# A helical minibinder against a bacterial ThiS protein

The target was a bacterial protein of the ThiS family of small sulfur carriers.

Target sequence: MEIRFFKPFDEIVGTGSTHLKILKPMPVRDLLKRVESEIPAFKPYVKKEGDEVQNFFAVLVKDGEILKLEDMVKDDDVVKVLPPISGG

Starting binder, 69 residues in three helices: QSRLERVLEVFEENPEVRDELMAGIRRRALRKARERGEDTPEGFRRLLAEEERKLVRRYLSIIERTASQ

Backbone model:
């Protein structure tokens, strides 16, 4: 799957996009764990209690929809990452 | 500056994502119009407005969650 980072996330993570191979569909909460593990700069935007993602502070868009933690992503998906508000 | 104004600024700065979201709204409204037997100009317009309100509520809930941490 592809993850595209929009301003300011592209500068925060150091790239405008990354590719992540997933073997089968997974919920957004699991995707976020992989993203923060592979891109430590993203960790401040993922809130966990123990091993469980409780929340996240970004807008994730796929196929014209804003994603929730329980929504599923597939290996052929493109997820766009936006800030929840303009940076001013 | 209101939270709605800041949301609109994000869309202005990222027009390709705004366009994707708008296309998604249209697709869902059309699908629902056909499934519900409301495949008329008025039925589609009504469902389109409903999908827009859902998107706005979803976005605003994320802002509220972020502010409360």
């Amino acid at each position: 799957m592809e993850i595209r980072f929009f301003k300011p996330f592209d500068e925060i993570v150091g790239t405008g996009s990354t590719h992540l191979k997933i073997l089968k569909p997974m919920p957004v909460r699991d995707l976020l764990k992989r993203v923060e593990s592979e891109i430590p700069a993203f960790k401040p935007y993922v809130k966990k209690e123990g091993d469980e993602v409780q929340n996240f502070f970004a807008v994730l868009v796929k196929d014209g929809e804003i994603l929730k933690l329980e929504d599923m992503v597939k290996d052929d998906d493109v997820v766009k990452v936006l800030p929840p508000i303009s940076g001013g | 500056q209101s939270r709605l104004e800041r949301v609109l600024e994000v869309f202005e700065e990222n027009p390709e994502v705004r366009d994707e979201l708008m296309a998604g709204i249209r697709r869902r409204a059309l699908r629902k119009a056909r499934e519900r037997g409301e495949d008329t100009p008025e039925g589609f317009r009504r469902l389109l407005a409903e999908e827009e309100r859902k998107l706005v509520r979803r976005y605003l809930s994320i802002i509220e969650r972020t502010a409360s941490q």

The site comprised a hydrophobic strand surface around the target's Phe6, Val61 and Leu82, a loop from Lys62 to Lys68, and the tail beginning at Pro83. All structures and binding effects here are computed estimates, and none was measured. Each variant was compared with the parent sequence, meaning the best design up to that point, and mutated positions are always the binder's.

## The strand surface and its borders

The predicted effect of aspartate in place of Val17 and leucine in place of Arg58 was strongly negative. No reliable binding pose emerged. Val17 had sat among the target's Phe6, Val61, Lys80 and Leu82, where burying a carboxylate is probably costly. Arg58 had also hydrogen-bonded to the backbone of target Leu67, which a leucine side chain cannot do.

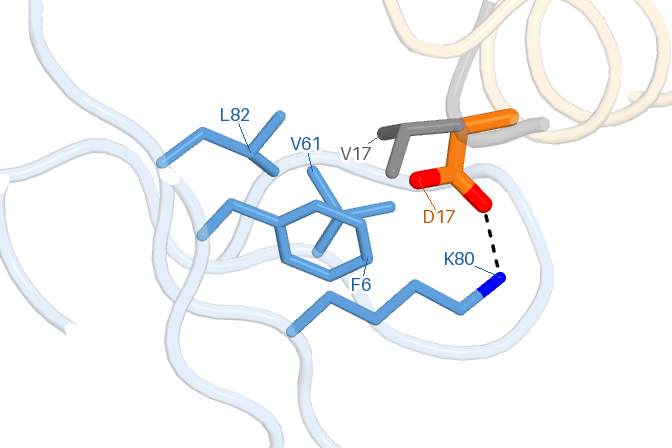
Aspartate in place of Val17 near target Phe6, Val61, Lys80 and Leu82, with the old side chain gray, the new one orange and target residues blue. Each close-up shows one of several predicted models, with close polar atoms joined by dashes; the discussion ignores those that don't recur across predictions.

Between the parent sequence and a variant with methionine in place of Gly24 and leucine in place of Ile63, the better predicted binder was the parent, by far. The variant could not be placed with confidence. Gly24 had grazed target Gly64, perhaps leaving little room for methionine, while Ile63 had rested on the target's Pro84 and Ile85.

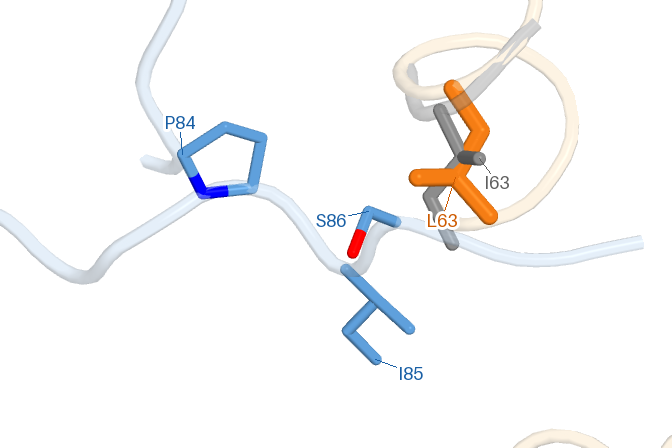
Leucine in place of Ile63 beside target Pro84, Ile85 and Ser86.

Arginine in place of Leu21, with tryptophan in place of Leu55, was a probable severe impairment. The pose was again uncertain. Leu21 had covered the target's Val61, Gly64 and Glu65, and Leu55 its Ile66, so added charge or bulk may have spoiled a close fit.

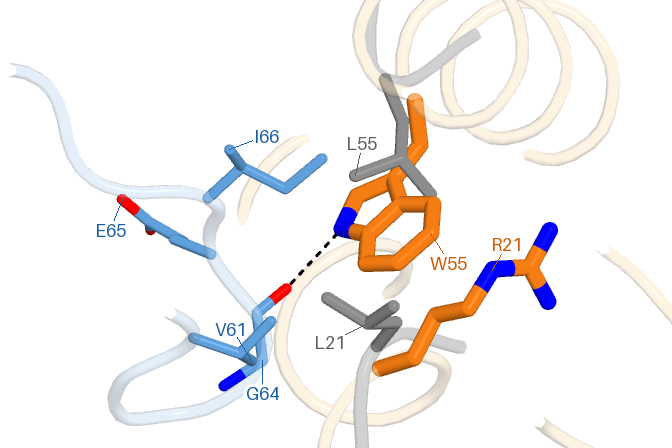
Tryptophan in place of Leu55 and arginine in place of Leu21, with target Val61, Gly64, Glu65 and Ile66.

## The third helix, between loop and tail

Next came lysine in place of Arg58 and serine in place of Ile63. Predicted binding was enhanced. Of arginine's contacts with the target loop, lysine kept only Ile66. Serine, however, stayed against target Pro84 and Ile85 and added a hydrogen bond to the Ile85 backbone, while binder Arg6 gained one to the target's Ser86 backbone. Satisfying the tail's exposed main chain plausibly helped, and both mutations were carried forward.

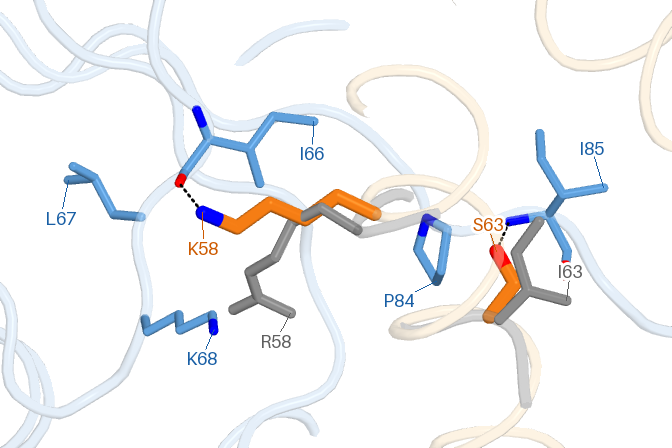
Lysine in place of Arg58 and serine in place of Ile63, with target Ile66, Leu67, Lys68, Pro84 and Ile85.

With leucine in place of Arg28 and isoleucine in place of Lys58, the binder was expected to grip the target less well. Isoleucine still met target Ile66, but Leu28 offered nothing for arginine's salt bridge to target Glu65 and hydrogen bond to the Gly64 backbone, the likelier cause of the decline.

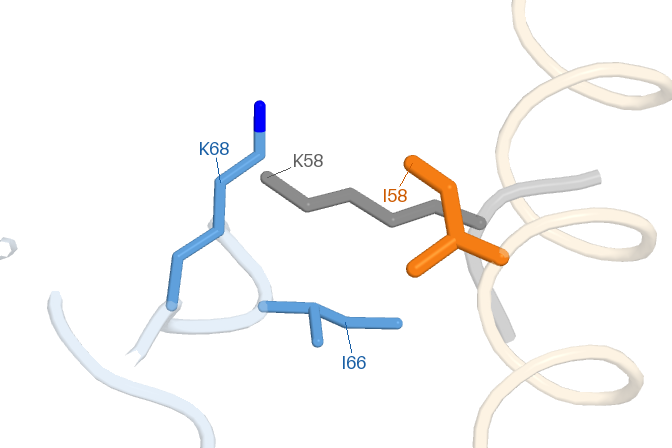
Isoleucine in place of Lys58 near target Ile66 and Lys68.

In the variant with arginine in place of Lys54 and isoleucine in place of Leu60, the modelled association was stronger than in the parent sequence. Lys54 had lacked a stable partner, whereas arginine formed a salt bridge with target Glu65, as binder Lys58 now did too. Ile60 only brushed target Ile85, on which leucine had packed, so charge pairing seems the better explanation. This became the parent sequence.

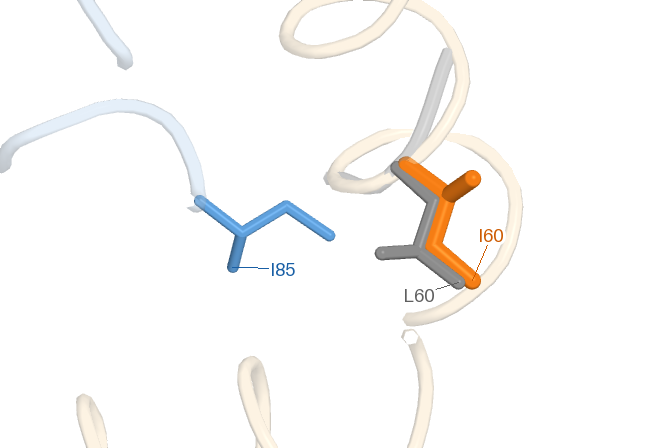
Isoleucine in place of Leu60 beside target Ile85.

## The flanks of the hydrophobic surface

Serine in place of Val7, with isoleucine in place of Glu20, had a sharply negative predicted effect. Glu20 had paired with target Lys80 and hydrogen-bonded to the backbone of Asp63 and Gly64. Isoleucine instead lay against the target's Phe6, Lys80 and Leu82 in a shifted pose, and Ser7 lost valine's contact with target Ile85. The new packing apparently could not repay those losses.

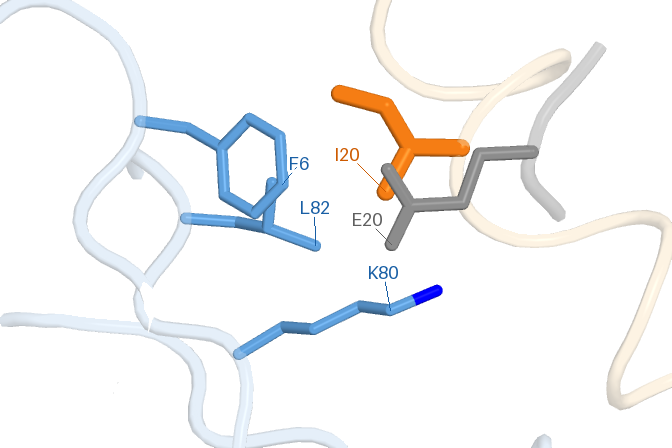
Isoleucine in place of Glu20 near target Phe6, Lys80 and Leu82, with the old binder laid onto the new pose.

Set against a variant with alanine in place of Val17 and leucine in place of Tyr59, the parent sequence was much the better predicted binder. Alanine no longer reached target Val61 or Lys80. Leucine kept the target's Ile66 and Ile85 but lost Val59, Pro84 and tyrosine's hydrogen bond to the Pro83 backbone. Both side chains were probably too short.

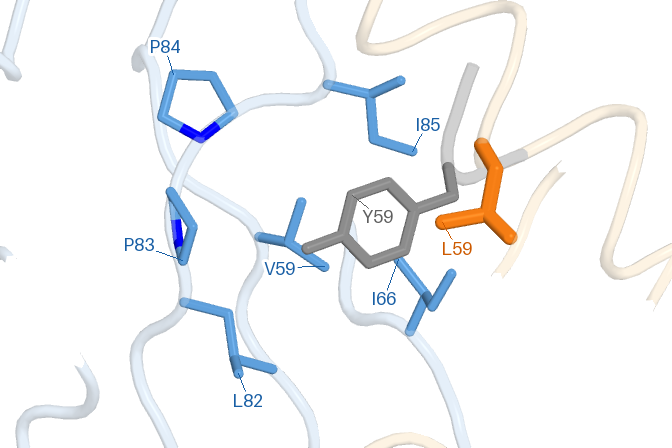
Leucine in place of Tyr59 among target Val59, Ile66, Leu82, Pro83, Pro84 and Ile85.

Proline in place of Arg6, tyrosine in place of Glu16, asparagine in place of Glu20 and glutamine in place of Lys58 amounted to a probable major impairment. No trustworthy pose was found. Glu16 had touched target Phe6, and Glu20 and Lys58 had formed salt bridges to target Lys80 and Glu65, which neutral amides cannot replace. Proline may also have distorted the first helix.

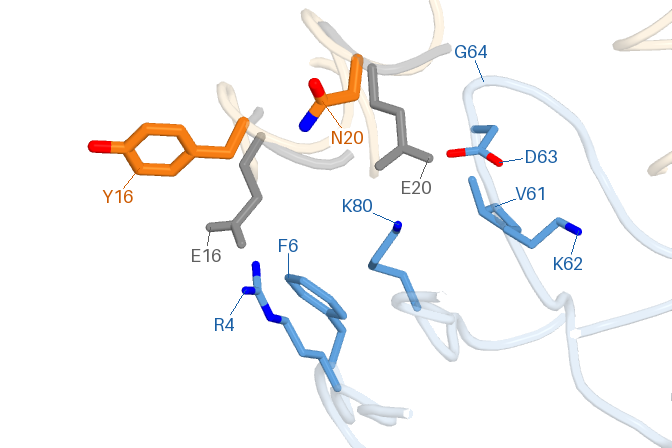
Asparagine in place of Glu20 and tyrosine in place of Glu16, laid onto the earlier pose near target Phe6, Asp63, Gly64 and Lys80.

Another variant had alanine in place of Arg3, methionine in place of Arg6, leucine in place of Val17 and valine in place of Ile60. Computed binding was greatly diminished. Leu17 kept target Val61 and Leu82 but lost Phe6 and Lys80, suggesting that shape mattered as well as hydrophobicity. Met6 lost the hydrogen bond to target Ser86, and Ala3 and Val60 drew back from target Ile85.

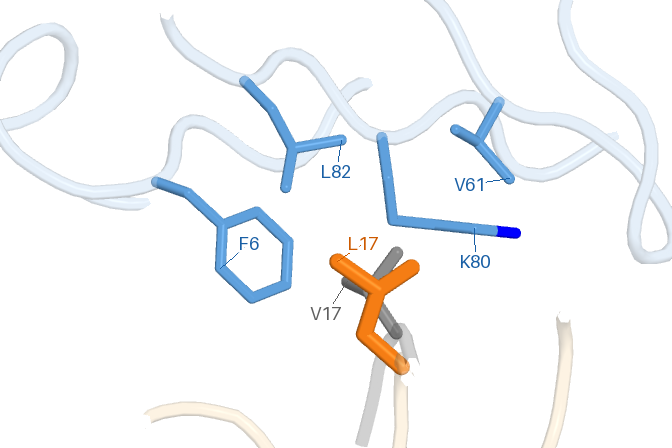
Leucine in place of Val17 among target Phe6, Val61, Lys80 and Leu82.

With glutamate in place of Arg6, asparagine in place of Glu20, glutamine in place of Arg27 and arginine in place of Thr66, the predicted grip was far poorer. The pose was unresolved. The first three original residues had hydrogen-bonded to the target backbone, at Ser86, Asp63 or Gly64, and Thr66 had lain on target Phe57. Any of the mutations could have been responsible.

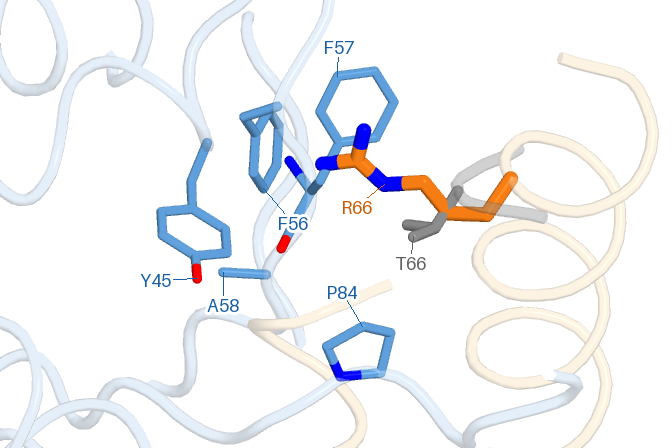
Arginine in place of Thr66, laid onto the earlier pose near target Tyr45, Phe56, Phe57, Ala58 and Pro84.

In the variant with valine in place of Glu20 and isoleucine in place of Arg54, the expected association was much weaker than the parent's. The salt bridges to target Lys80 and Glu65 both vanished. Val20 merely skimmed target Gly64 and Lys80, and Ile54 found no partner, as one might expect of hydrocarbons facing a charged rim.

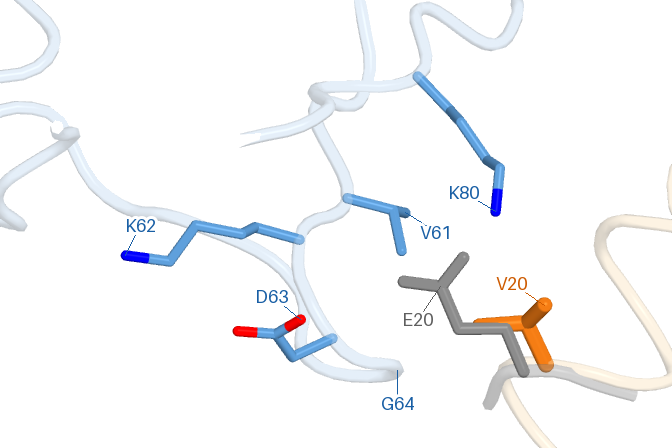
Valine in place of Glu20 near target Val61, Lys62, Asp63, Gly64 and Lys80.

## The edges of the site and the base of the tail

The computed effect of glutamine in place of Asn14, methionine in place of Arg28, serine in place of Lys58 and isoleucine in place of Tyr59 was heavily negative. Gln14 kept target Phe6 but lost Leu82, and positions 28 and 58 gave up their salt bridges to target Glu65. Ile59, like leucine earlier, lost the target's Val59, Pro83 and Pro84. The damage was probably shared.

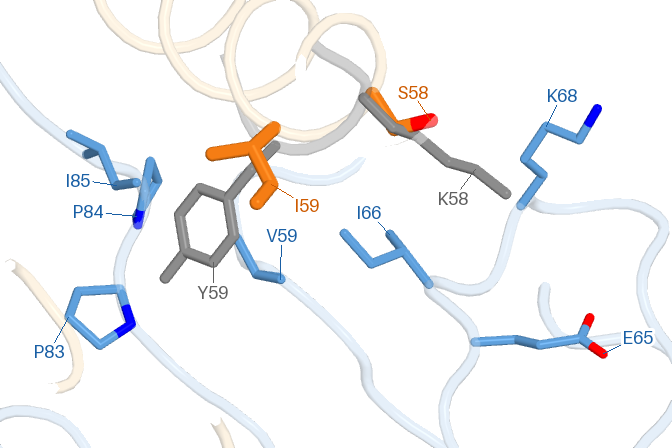
Isoleucine in place of Tyr59 and serine in place of Lys58, with target Val59, Glu65, Ile66, Lys68, Pro83, Pro84 and Ile85.

Between the parent sequence and a variant with phenylalanine in place of Asn14 and alanine in place of Ile25, Arg65 and Thr66, the better predicted binder was the variant. Phe14 retained asparagine's contacts with target Phe6 and Leu82 and extended to Lys7 and Pro83. Ala65 hydrogen-bonded to target Asn55 through its backbone, Ala66 still met target Phe57, and position 25 remained off the interface. The ring's wider hydrophobic coverage is the likeliest explanation, though it was not tested alone. All four mutations were kept.

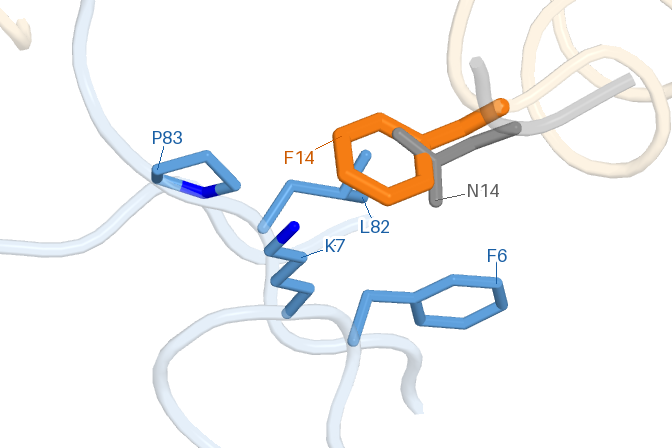
Phenylalanine in place of Asn14 against target Phe6, Lys7, Leu82 and Pro83.

Arginine in place of Glu20, with isoleucine in place of Gln69, was a likely large setback. No dependable pose remained. Arginine would bring a positive charge toward target Lys80, and isoleucine could not reproduce Gln69's hydrogen bond to target Lys47.

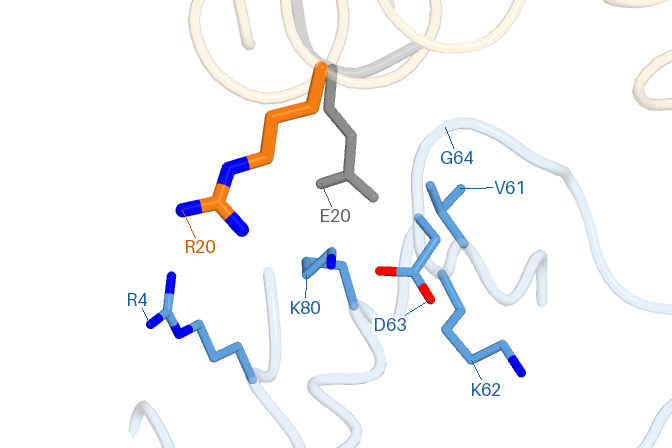
Arginine in place of Glu20, laid onto the earlier pose near target Arg4, Asp63, Gly64 and Lys80.

Threonine in place of Val10, valine in place of Arg26, lysine in place of Arg28 and phenylalanine in place of Tyr59 were examined together. Predicted binding fell steeply. Contacts at positions 10 and 26 were marginal or absent throughout. Lys28 kept the salt bridge to target Glu65 but lost the Gly64 hydrogen bond, while Phe59 lost the target's Pro84 contact and, lacking a hydroxyl, the Pro83 hydrogen bond. Charge and aromatic bulk alone were apparently insufficient.

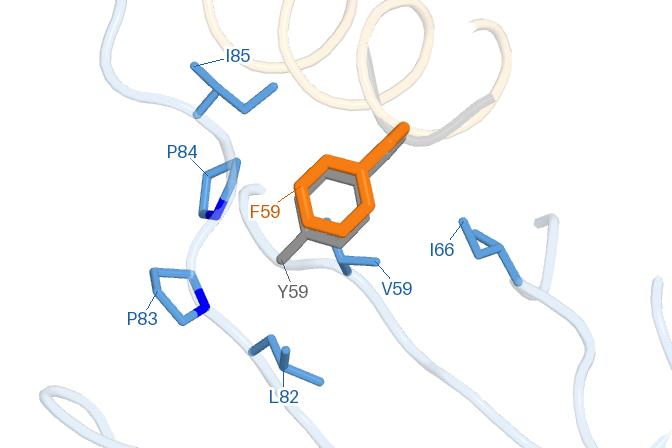
Phenylalanine in place of Tyr59 among target Val59, Ile66, Leu82, Pro83, Pro84 and Ile85.

## What the target wants

The best design carried Phe14, Ala25, Arg54, Lys58, Ile60, Ser63, Ala65 and Ala66. It had a confidently modelled interface and was predicted to bind far better than the starting design.

Final sequence: QSRLERVLEVFEEFPEVRDELMAGARRRALRKARERGEDTPEGFRRLLAEEERRLVRKYISISEAAASQ

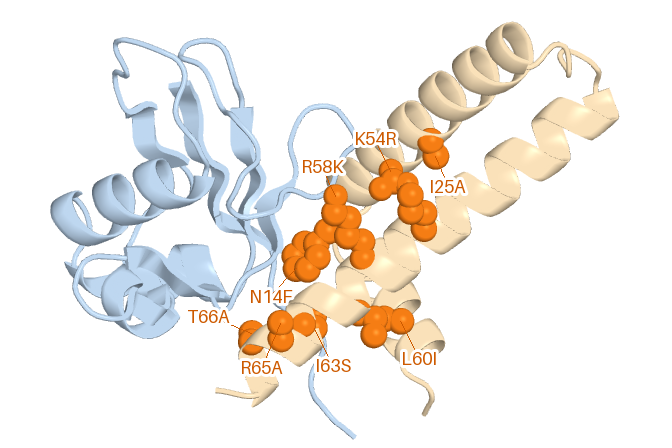
The final complex, with the target pale blue, the binder pale orange and side chains that differ from the start as orange spheres.

Because mutations always came in groups, the preferences at single positions are inferences. Over the target's Phe6, Val61 and Leu82, the predictions favor a hydrophobic patch: a compact valine at binder position 17, flanked by an aromatic ring at 14 and leucine at 21. Along the target loop they favor glutamate at 20, facing Lys80 and the Asp63 and Gly64 backbone, and basic residues at 28, 54 and 58 around Glu65. At the target's tail they favor side chains that both pack and hydrogen-bond to the main chain, namely the binder's Tyr59, Ser63 and Arg6.

Every variant that replaced the binder's Val17, Glu20, Arg28 or Tyr59 was predicted to bind worse. The predictions argue against putting charge into the hydrophobic patch, trading the rim's salt bridges for hydrocarbon, or making seemingly conservative swaps that give up a hydrogen bond to the target's backbone.